# Nanobody mutations at the surface of a NUDIX hydrolase

The target is a NUDIX hydrolase from an Acidimicrobiales bacterium, and the sequence used may be a single domain of the protein. The site spans strands, loops and part of a helix, mixing charged side chains with tyrosines and aliphatic residues.

Target sequence: MDRAAGGVVCHDGAVLVVHRPRYDDWSLPKGHLNRGESWEEAALREVREETGVRCAITSAPYPVSYLIASGVPKLVLFYAMAPTKVPKRLAGDPSEVDEVAWWDIADAVRALSYETEREACAALTISHLRRRSSAAS

Starting nanobody (VHH): EVQLVESGGGLVQAGGSLRLSCAASGSTFRLPNSRWYRQAPGKQRELVASIRNDGSTEYVDSVKGRFTISRDNAENTLYLQMNSLKPEDTAVYYCWDVGAYGFGEEYWGQGTQVTVSS

Predicted starting complex, target first:
Amino acid sequence: MDRAAGGVVCHDGAVLVVHRPRYDDWSLPKGHLNRGESWEEAALREVREETGVRCAITSAPYPVSYLIASGVPKLVLFYAMAPTKVPKRLAGDPSEVDEVAWWDIADAVRALSYETEREACAALTISHLRRRSSAAS
Amino acid sequence: EVQLVESGGGLVQAGGSLRLSCAASGSTFRLPNSRWYRQAPGKQRELVASIRNDGSTEYVDSVKGRFTISRDNAENTLYLQMNSLKPEDTAVYYCWDVGAYGFGEEYWGQGTQVTVSS
């Protein structure tokens, strides 16, 4: 089984997203598990490596599963996250990521390049929308 | 599983036209980016054209105004219309797609030969 993990990092009504020049896409920070790594460890490591942001996980996982081209099953777990420290400058691994940004939740749900990531973002940010709505009323 | 199959290549005189097709099985071309590449003998493979979900396109300078990339969602097919062909367009042409799940899973066709005679 191919295994990967990533994060929907929320801060002040925005979600952390990355641009990858090889694919010309905007996506959530994510990557494959290392040998001996837990799902949560991989999610936090990939977010830190791709964005420079250290986080805490705030949700149960949101699973995405499919068959990759070789016929091997792949499972991706996305976690909602909150930053424990927001760096002054967002900086990712320059070999894969050339831009890191905060997009409003609505923009991320609409404009992330991959449907499964738009869906993960929507599902994992619903509590932030509820909290903001309650606070305003 | 995704498979990409190119067709429509062949031998054509300079100034002629060809239309390349790339049929996908196991997936659709509703992915964020679909591309044509080419590789001439002794050269590195180069990007020729790309099309995004929103329909925006990009072309290498040497083909602008002559080549048109397009996509037919109903037929699940990517196209490259090549007009005003030149001998320097001679190459194997490959279609390319990125997987639907954002993990850089790249799919390549086997290639179709285009030969432009002077």
């Amino acid at each position: 089984m191919d295994r990967a993990a990533g994060g929907v990092v929320c801060h002040d009504g925005a979600v952390l997203v990355v641009h990858r020049p090889r694919y010309d896409d905007w996506s959530l920070p994510k990557g494959h598990l290392n040998r001996g790594e837990s799902w949560e460890e991989a999610a936090l490591r990939e977010v830190r490596e791709e964005t420079g942001v250290r986080c805490a996980i705030t949700s149960a996982p949101y699973p995405v599963s499919y068959l990759i081209a070789s016929g091997v099953p792949k499972l991706v777990l996305f976690y909602a996250m909150a930053p424990t420290k927001v760096p002054k400058r967002l900086a990712g691994d320059p070999s894969e990521v050339d831009e890191v940004a905060w997009w409003d939740i609505a923009d991320a749900v609409r404009a992330l390049s991959y449907e499964t990531e738009r869906e993960a973002c929507a599902a994992l940010t619903i509590s932030h929308l509820r909290r903001r709505s309650s606070a305003a009323s | 599983e995704v498979q990409l199959v190119e067709s429509g290549g062949g031998l054509v005189q300079a100034g002629g036209s060809l239309r390349l097709s790339c049929a996908a099985s196991g997936s659709t071309f509703r992915l964020p980016n679909s591309r044509w590449y080419r590789q001439a003998p002794g050269k590195q493979r180069e990007l020729v054209a790309s099309i995004r979900n929103d329909g925006s396109t990009e072309y290498v300078d040497s083909v602008k105004g002559r080549f048109t990339i397009s996509r037919d969602n109903a037929e699940n097919t990517l196209y490259l219309q090549m007009n005003s062909l030149k001998p320097e367009d001679t190459a194997v042409y490959y279609c390319w797609d990125v997987g639907a799940y954002g993990f850089g899973e790249e799919y390549w066709g086997q290639g179709t030969q285009v030969t432009v005679s002077s």

Numbering is sequential along each chain, with no antibody scheme. All structures and binding effects here are model predictions, and experiments might show something different.

In the starting design, which is the first lead, CDR3 supplies most of the interface, reaching from target Arg22 and Tyr23 past Lys30 to Tyr66, Ile68 and Ala69. CDR1 meets the target loops around Tyr23 and Tyr114, and CDR2 faces target Asp24.

## Step 1: p.Pro32Phe + p.Val98Pro + p.Ala100Pro

Predicted binding is weaker with p.Pro32Phe + p.Val98Pro + p.Ala100Pro, so the current lead stays. In CDR1, Phe32 rests against target Ser113 and Tyr114, as proline does. In CDR3, Pro98 keeps the contact with target Tyr23, and Pro100 only grazes target Tyr114. Elsewhere, binder Glu105 gains a salt bridge to target Lys74, and binder Glu58 moves away from the like-charged target Asp24. These changes look neutral or favorable and do not explain the loss.

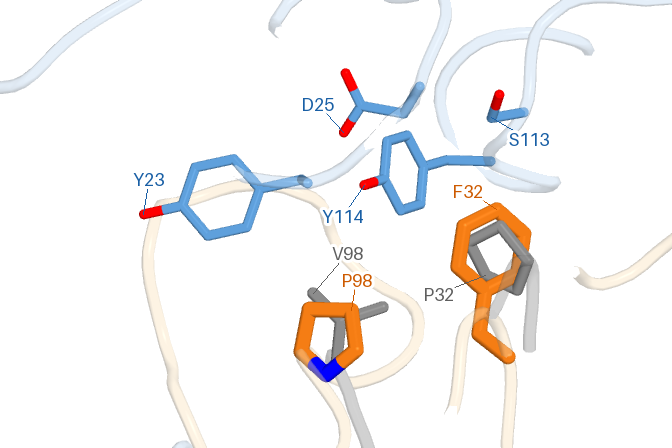
Mutations p.Pro32Phe + p.Val98Pro, with old side chains in gray, new ones in orange, and target Tyr23, Ser113 and Tyr114 in blue. These views use one predicted model apiece and draw its polar contacts as dashes; the text counts only contacts that most of the models share.

## Step 2: p.Arg35Ile

The CDR1 mutation p.Arg35Ile is expected to hurt badly and is dropped. Binder Arg35 hydrogen-bonds to the backbone of target Arg22, which an isoleucine side chain cannot do. The nanobody adopts a different pose, with Ile35 against target Tyr62 and Pro63, suggesting that the arginine helps set its orientation.

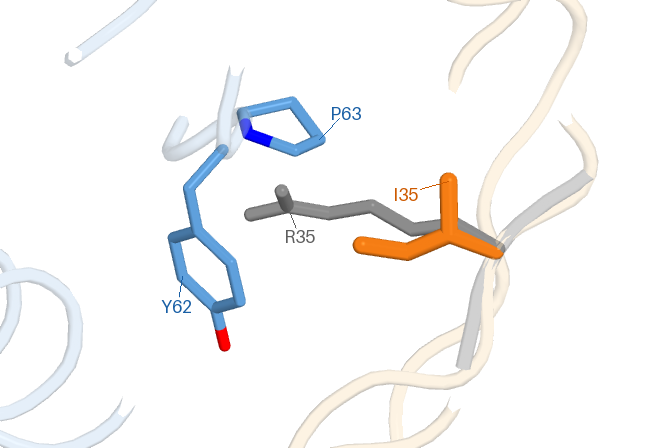
Mutation p.Arg35Ile beside target Tyr62 and Pro63, with the old binder laid onto the new pose.

## Step 3: p.Glu106Asp

With p.Glu106Asp in CDR3, the design is less likely to bind, by the model, and glutamate stays. Binder Glu106 forms a salt bridge with target Arg22 and lies against target Tyr23. Aspartate, one methylene shorter, keeps the bridge but loses the tyrosine contact, so reach appears to matter even when charge is preserved.

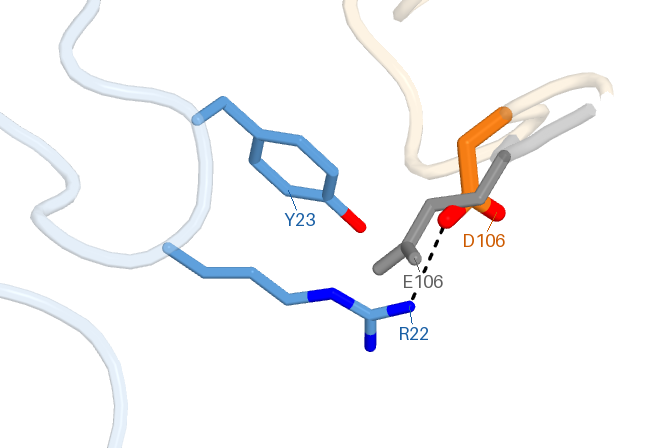
Mutation p.Glu106Asp with target Arg22 and Tyr23.

## Step 4: p.Tyr101Ile

Predicted binding is far weaker after p.Tyr101Ile, and the current lead stands. The CDR3 tyrosine sits against target Tyr66 and Thr116, whereas the isoleucine variant cannot be placed reliably. A short, branched side chain probably cannot replace the broad surface that one aromatic ring offers another.

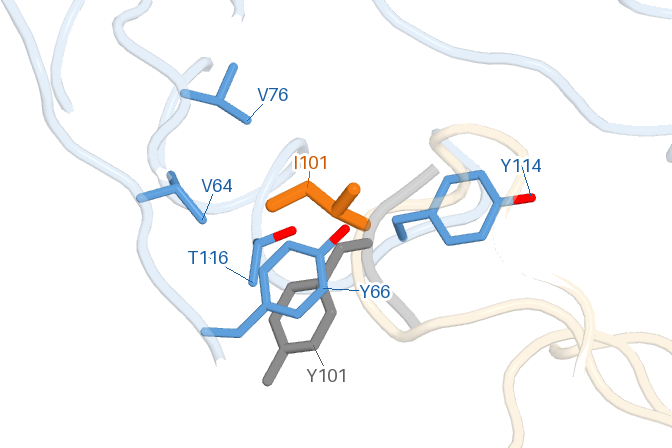
Mutation p.Tyr101Ile among target Val64, Tyr66, Tyr114 and Thr116.

## Step 5: p.Pro32Asn + p.Val98Leu + p.Glu105Phe

The combination p.Pro32Asn + p.Val98Leu + p.Glu105Phe is expected to hurt greatly and is set aside. In the current lead, Pro32 meets target Ser113 and Tyr114, Val98 meets target Tyr23, and Glu105 lies along target Tyr66 and Ile68. The variant makes CDR1 more polar and CDR3 bulkier and more hydrophobic, but it has no dependable pose, and no single mutation can be blamed.

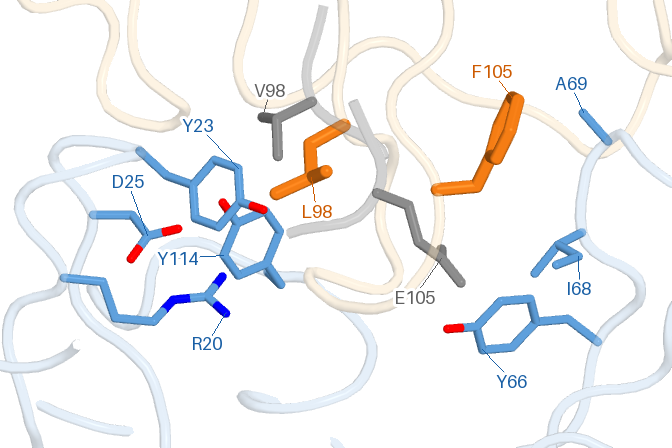
Mutations p.Val98Leu + p.Glu105Phe near target Tyr23, Tyr66 and Ile68.

## Step 6: p.Tyr101Asp + p.Phe103Tyr + p.Glu105Gln

By the model, p.Tyr101Asp + p.Phe103Tyr + p.Glu105Gln makes binding much less likely, and none is kept. These CDR3 mutations replace the ring beside target Tyr66 with a small acid, add a hydroxyl near target Lys30 and Lys74, and remove a charge beside target Ile68. No trustworthy complex emerges. Losing binder Tyr101 is a plausible contributor given step 4, though it is not isolated here.

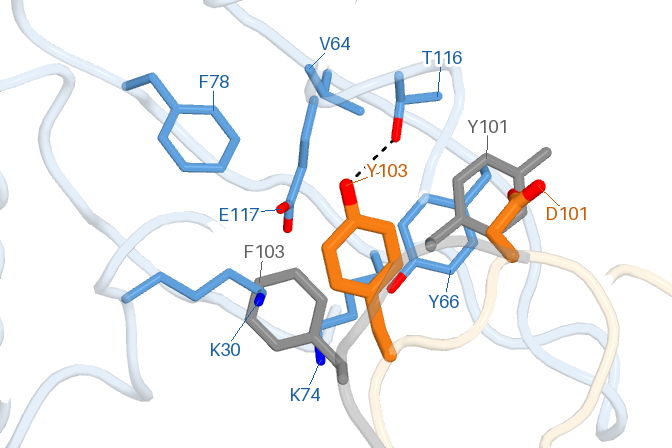
Mutations p.Tyr101Asp + p.Phe103Tyr with target Lys30, Tyr66, Lys74 and Thr116.

## Step 7: p.Asn33Gly + p.Glu105Leu + p.Tyr107Val

Predicted binding is much weaker with p.Asn33Gly + p.Glu105Leu + p.Tyr107Val, leaving the current lead unchanged. The mutations remove the CDR1 asparagine that hydrogen-bonds to the backbone of target Tyr23, the CDR3 acid beside target Tyr66 and Ile68, and the CDR3 ring against target Ala69. The variant's placement is uncertain, and any of these losses could contribute.

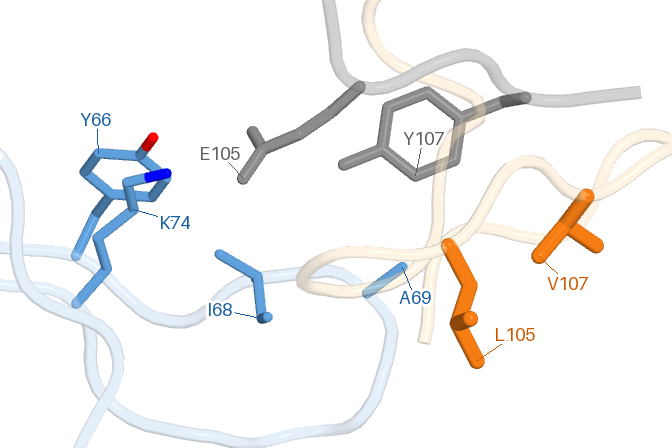
Mutations p.Glu105Leu + p.Tyr107Val near target Tyr66, Ile68, Ala69 and Lys74, with the variant laid onto the earlier design's pose.

## Step 8: p.Pro32Ile + p.Gly99Tyr + p.Ala100His

Together, p.Pro32Ile + p.Gly99Tyr + p.Ala100His are expected to hurt and are not carried forward. Binder Ile32 keeps target Tyr114 but loses Ser113. In CDR3, Gly99 only brushes target Tyr114, whereas Tyr99 reaches target Ile68, and position 100 remains peripheral. Binder Asn33 and Arg52 also gain contacts with target Asp24, while binder Glu58 moves away from it. The contacts do not readily explain the outcome, though replacing glycine may strain the loop.

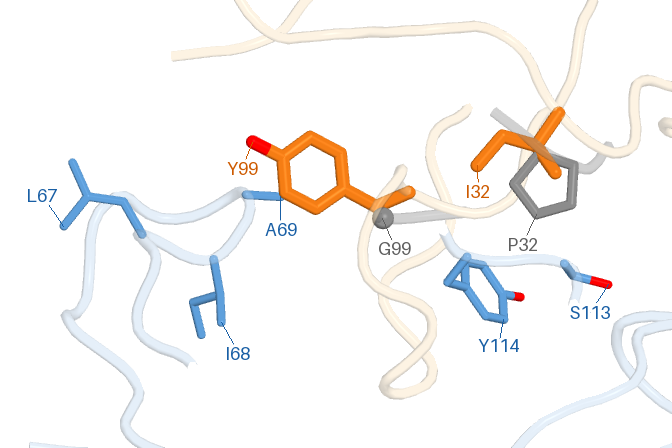
Mutations p.Pro32Ile + p.Gly99Tyr with target Ile68, Ser113 and Tyr114.

## Step 9: p.Phe103Ile

The model finds the nanobody far less likely to bind with p.Phe103Ile, which is discarded. In CDR3, Phe103 lies among target Ala4, Lys30, Lys74 and Val76, but isoleucine yields no settled pose. Hydrophobicity alone seems insufficient between these lysines, and branching close to the backbone may fit poorly.

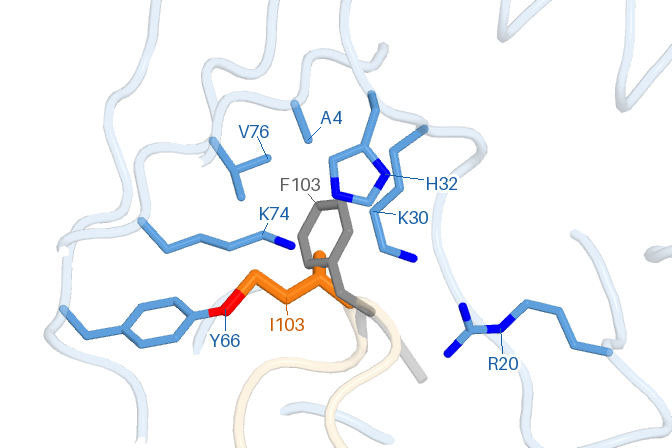
Mutation p.Phe103Ile among target Ala4, Lys30, Lys74 and Val76.

## Step 10: p.Arg35Gly

After p.Arg35Gly, predicted binding is far weaker, so arginine stays. Glycine leaves no side chain to reach the backbone of target Arg22, and the model cannot position the nanobody with confidence. As in step 2, the lost hydrogen bond is a likely cause.

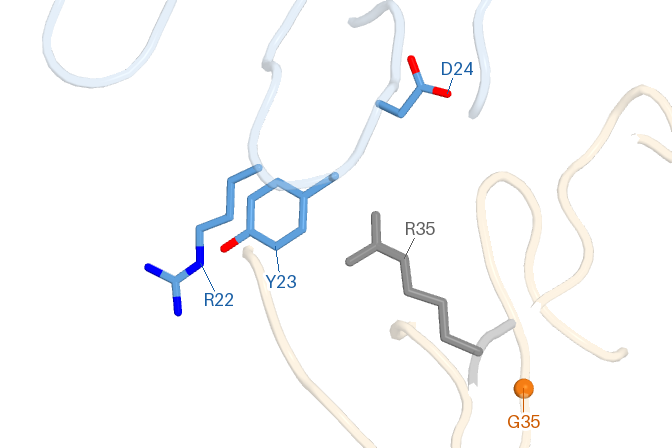
Mutation p.Arg35Gly facing target Arg22, Tyr23 and Asp24.

## Step 11: p.Arg35Lys

The mutation p.Arg35Lys is expected to hurt, and the current lead is retained. Lysine loses the backbone hydrogen bond and only skims target Arg22, Tyr23 and Asp24, while binder Tyr107 slips off target Ala69. The penalty is smaller than for isoleucine or glycine. A long, positive side chain may substitute in part, while the bond seems to need arginine's guanidinium group.

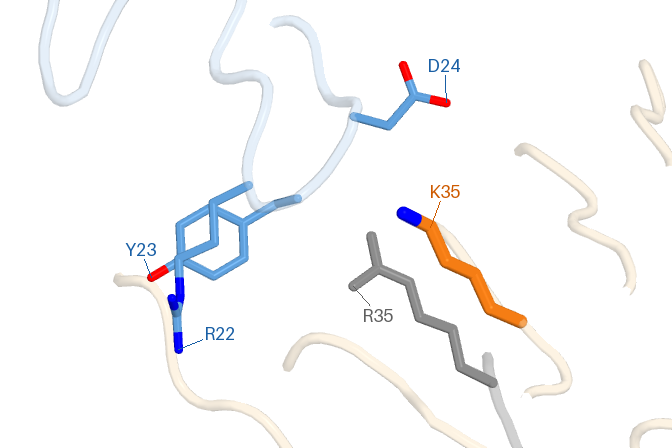
Mutation p.Arg35Lys beside target Arg22, Tyr23 and Asp24.

## Step 12: p.Phe103Gln

With p.Phe103Gln, predicted binding is stronger, and this variant becomes the current lead. Glutamine gives up target Ala4 but stays against target Lys30, Lys74 and Val76. Binder Tyr101 gains contact with target Val64, binder Glu105 forms a salt bridge with target Lys74, and binder Glu58 moves away from target Asp24.

Like phenylalanine and unlike isoleucine, glutamine is unbranched at its first side-chain carbon, which may let it fit. Its polar amide may also suit the flanking lysines better than a ring does.

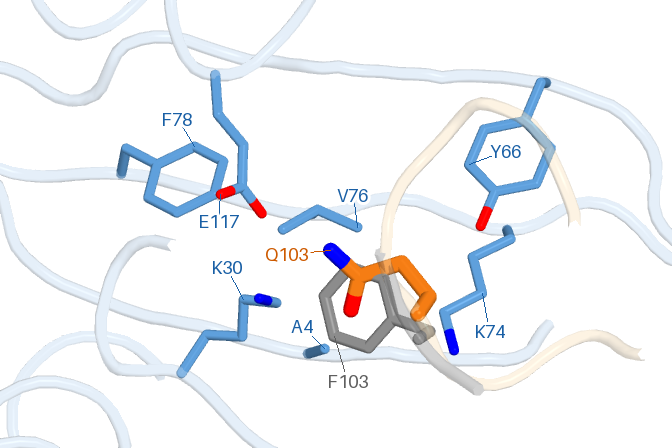
Mutation p.Phe103Gln among target Ala4, Lys30, Lys74 and Val76.

## Step 13: p.Phe29Ile + p.Pro32Phe + p.Ala100Pro

Adding p.Phe29Ile + p.Pro32Phe + p.Ala100Pro is expected to help, and all three join Gln103 in the current lead. In CDR1, Phe29 has no consistent partner, whereas Ile29 rests on target Ala69. Binder Phe32 keeps target Tyr114 but not Ser113, and binder Pro100 stays marginal. Binder Glu106 gains a hydrogen bond to target Tyr23, and binder Tyr107 gains one to the backbone of target Ala69. However, the target Val64 contact disappears, and binder Glu58 again approaches target Asp24.

Step 1 also includes p.Pro32Phe + p.Ala100Pro, but its third mutation and its background both differ, so the gain cannot be assigned to p.Phe29Ile alone.

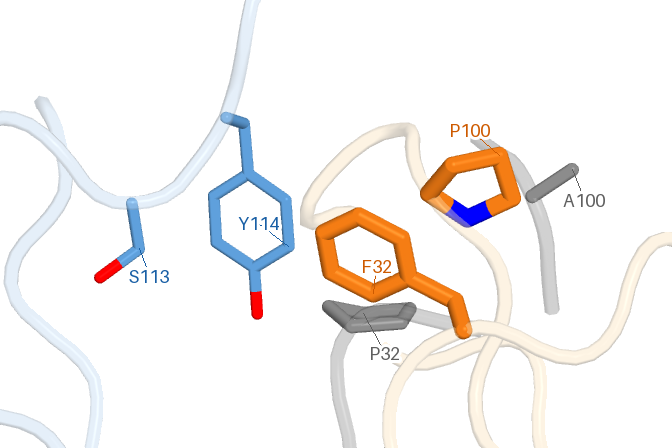
Mutations p.Pro32Phe + p.Ala100Pro near target Ser113 and Tyr114, with the old binder laid onto the new pose.

## Step 14: p.Ser27Phe + p.Asn33Phe + p.Tyr107Asp

A design carrying p.Ser27Phe + p.Asn33Phe + p.Tyr107Asp is much less likely to bind, by the model, and is dropped. In the current lead's CDR1, Ser27 only grazes target Ala69 and Asn33 no longer has a steady contact. Binder Tyr107 both covers target Ala69 and bonds to its backbone. The variant gives no reliable pose, perhaps because of the added CDR1 bulk, the lost tyrosine or both.

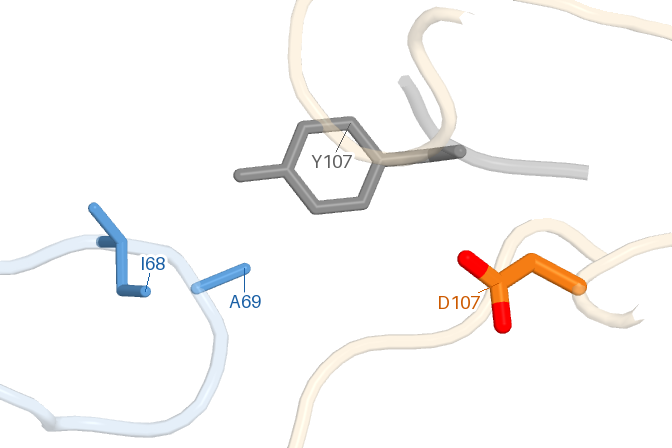
Mutation p.Tyr107Asp near target Ile68 and Ala69, with the variant laid onto the earlier design's pose.

## Step 15: p.Tyr107Asn

On its own, p.Tyr107Asn leaves predicted binding far weaker, and tyrosine stays. The model finds no convincing arrangement for the variant. Asparagine can form hydrogen bonds, but probably lacks the reach and ring surface that tyrosine brings to target Ala69.

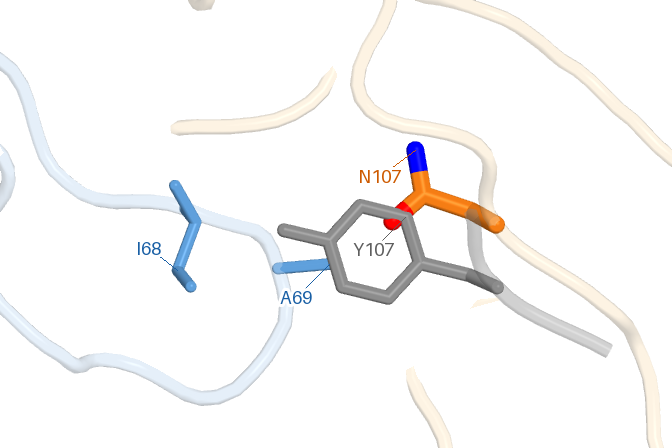
Mutation p.Tyr107Asn with target Ile68 and Ala69.

## The design with p.Phe29Ile + p.Pro32Phe + p.Ala100Pro + p.Phe103Gln

The best design overall is the lead from step 13. Its predicted binding is far stronger than that of the starting nanobody, and its interface is modelled with confidence.

Final sequence: EVQLVESGGGLVQAGGSLRLSCAASGSTIRLFNSRWYRQAPGKQRELVASIRNDGSTEYVDSVKGRFTISRDNAENTLYLQMNSLKPEDTAVYYCWDVGPYGQGEEYWGQGTQVTVSS

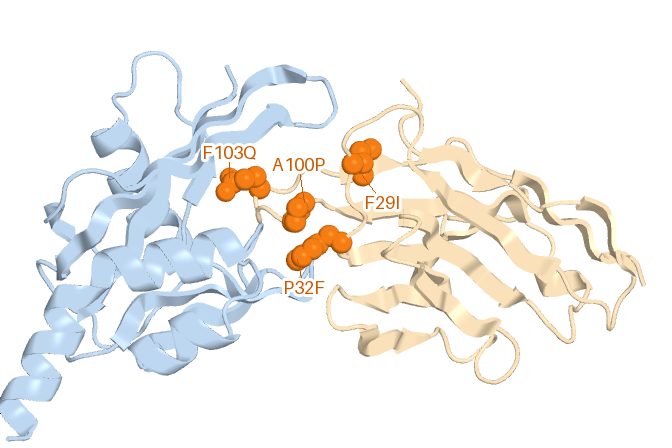
The whole final complex, with the target in pale blue, the binder in pale orange, and side chains that differ from the start as orange spheres.

## What this target wants from a binder

Around target Arg22 and Tyr23, the predictions favor a binder with arginine at 35 for the backbone hydrogen bond and glutamate at 106 for charge and reach. Binder Trp96 and Val98 flank target Tyr23, binder Arg52 pairs with target Asp24, and the backbone of binder Gly102 bonds to target Arg20 and Lys30, although no step tests these four alone.

In CDR3, the predictions favor tyrosine at 101 against target Tyr66 and Thr116, and at 107 against target Ala69. At 103, between the target lysines, glutamine is preferred to phenylalanine. Binder Glu105 complements target Tyr66 and Lys74, though its replacements appear only in combinations. Binder Ile29, Phe32 and Pro100 are supported only as a set.

The predictions argue against isoleucine at binder positions 35, 101 or 103, glycine at 35, and small side chains in place of either tyrosine. Even charge-preserving swaps at 35 and 106 are expected to hurt, which suggests that this site rewards side-chain length and shape as well as charge.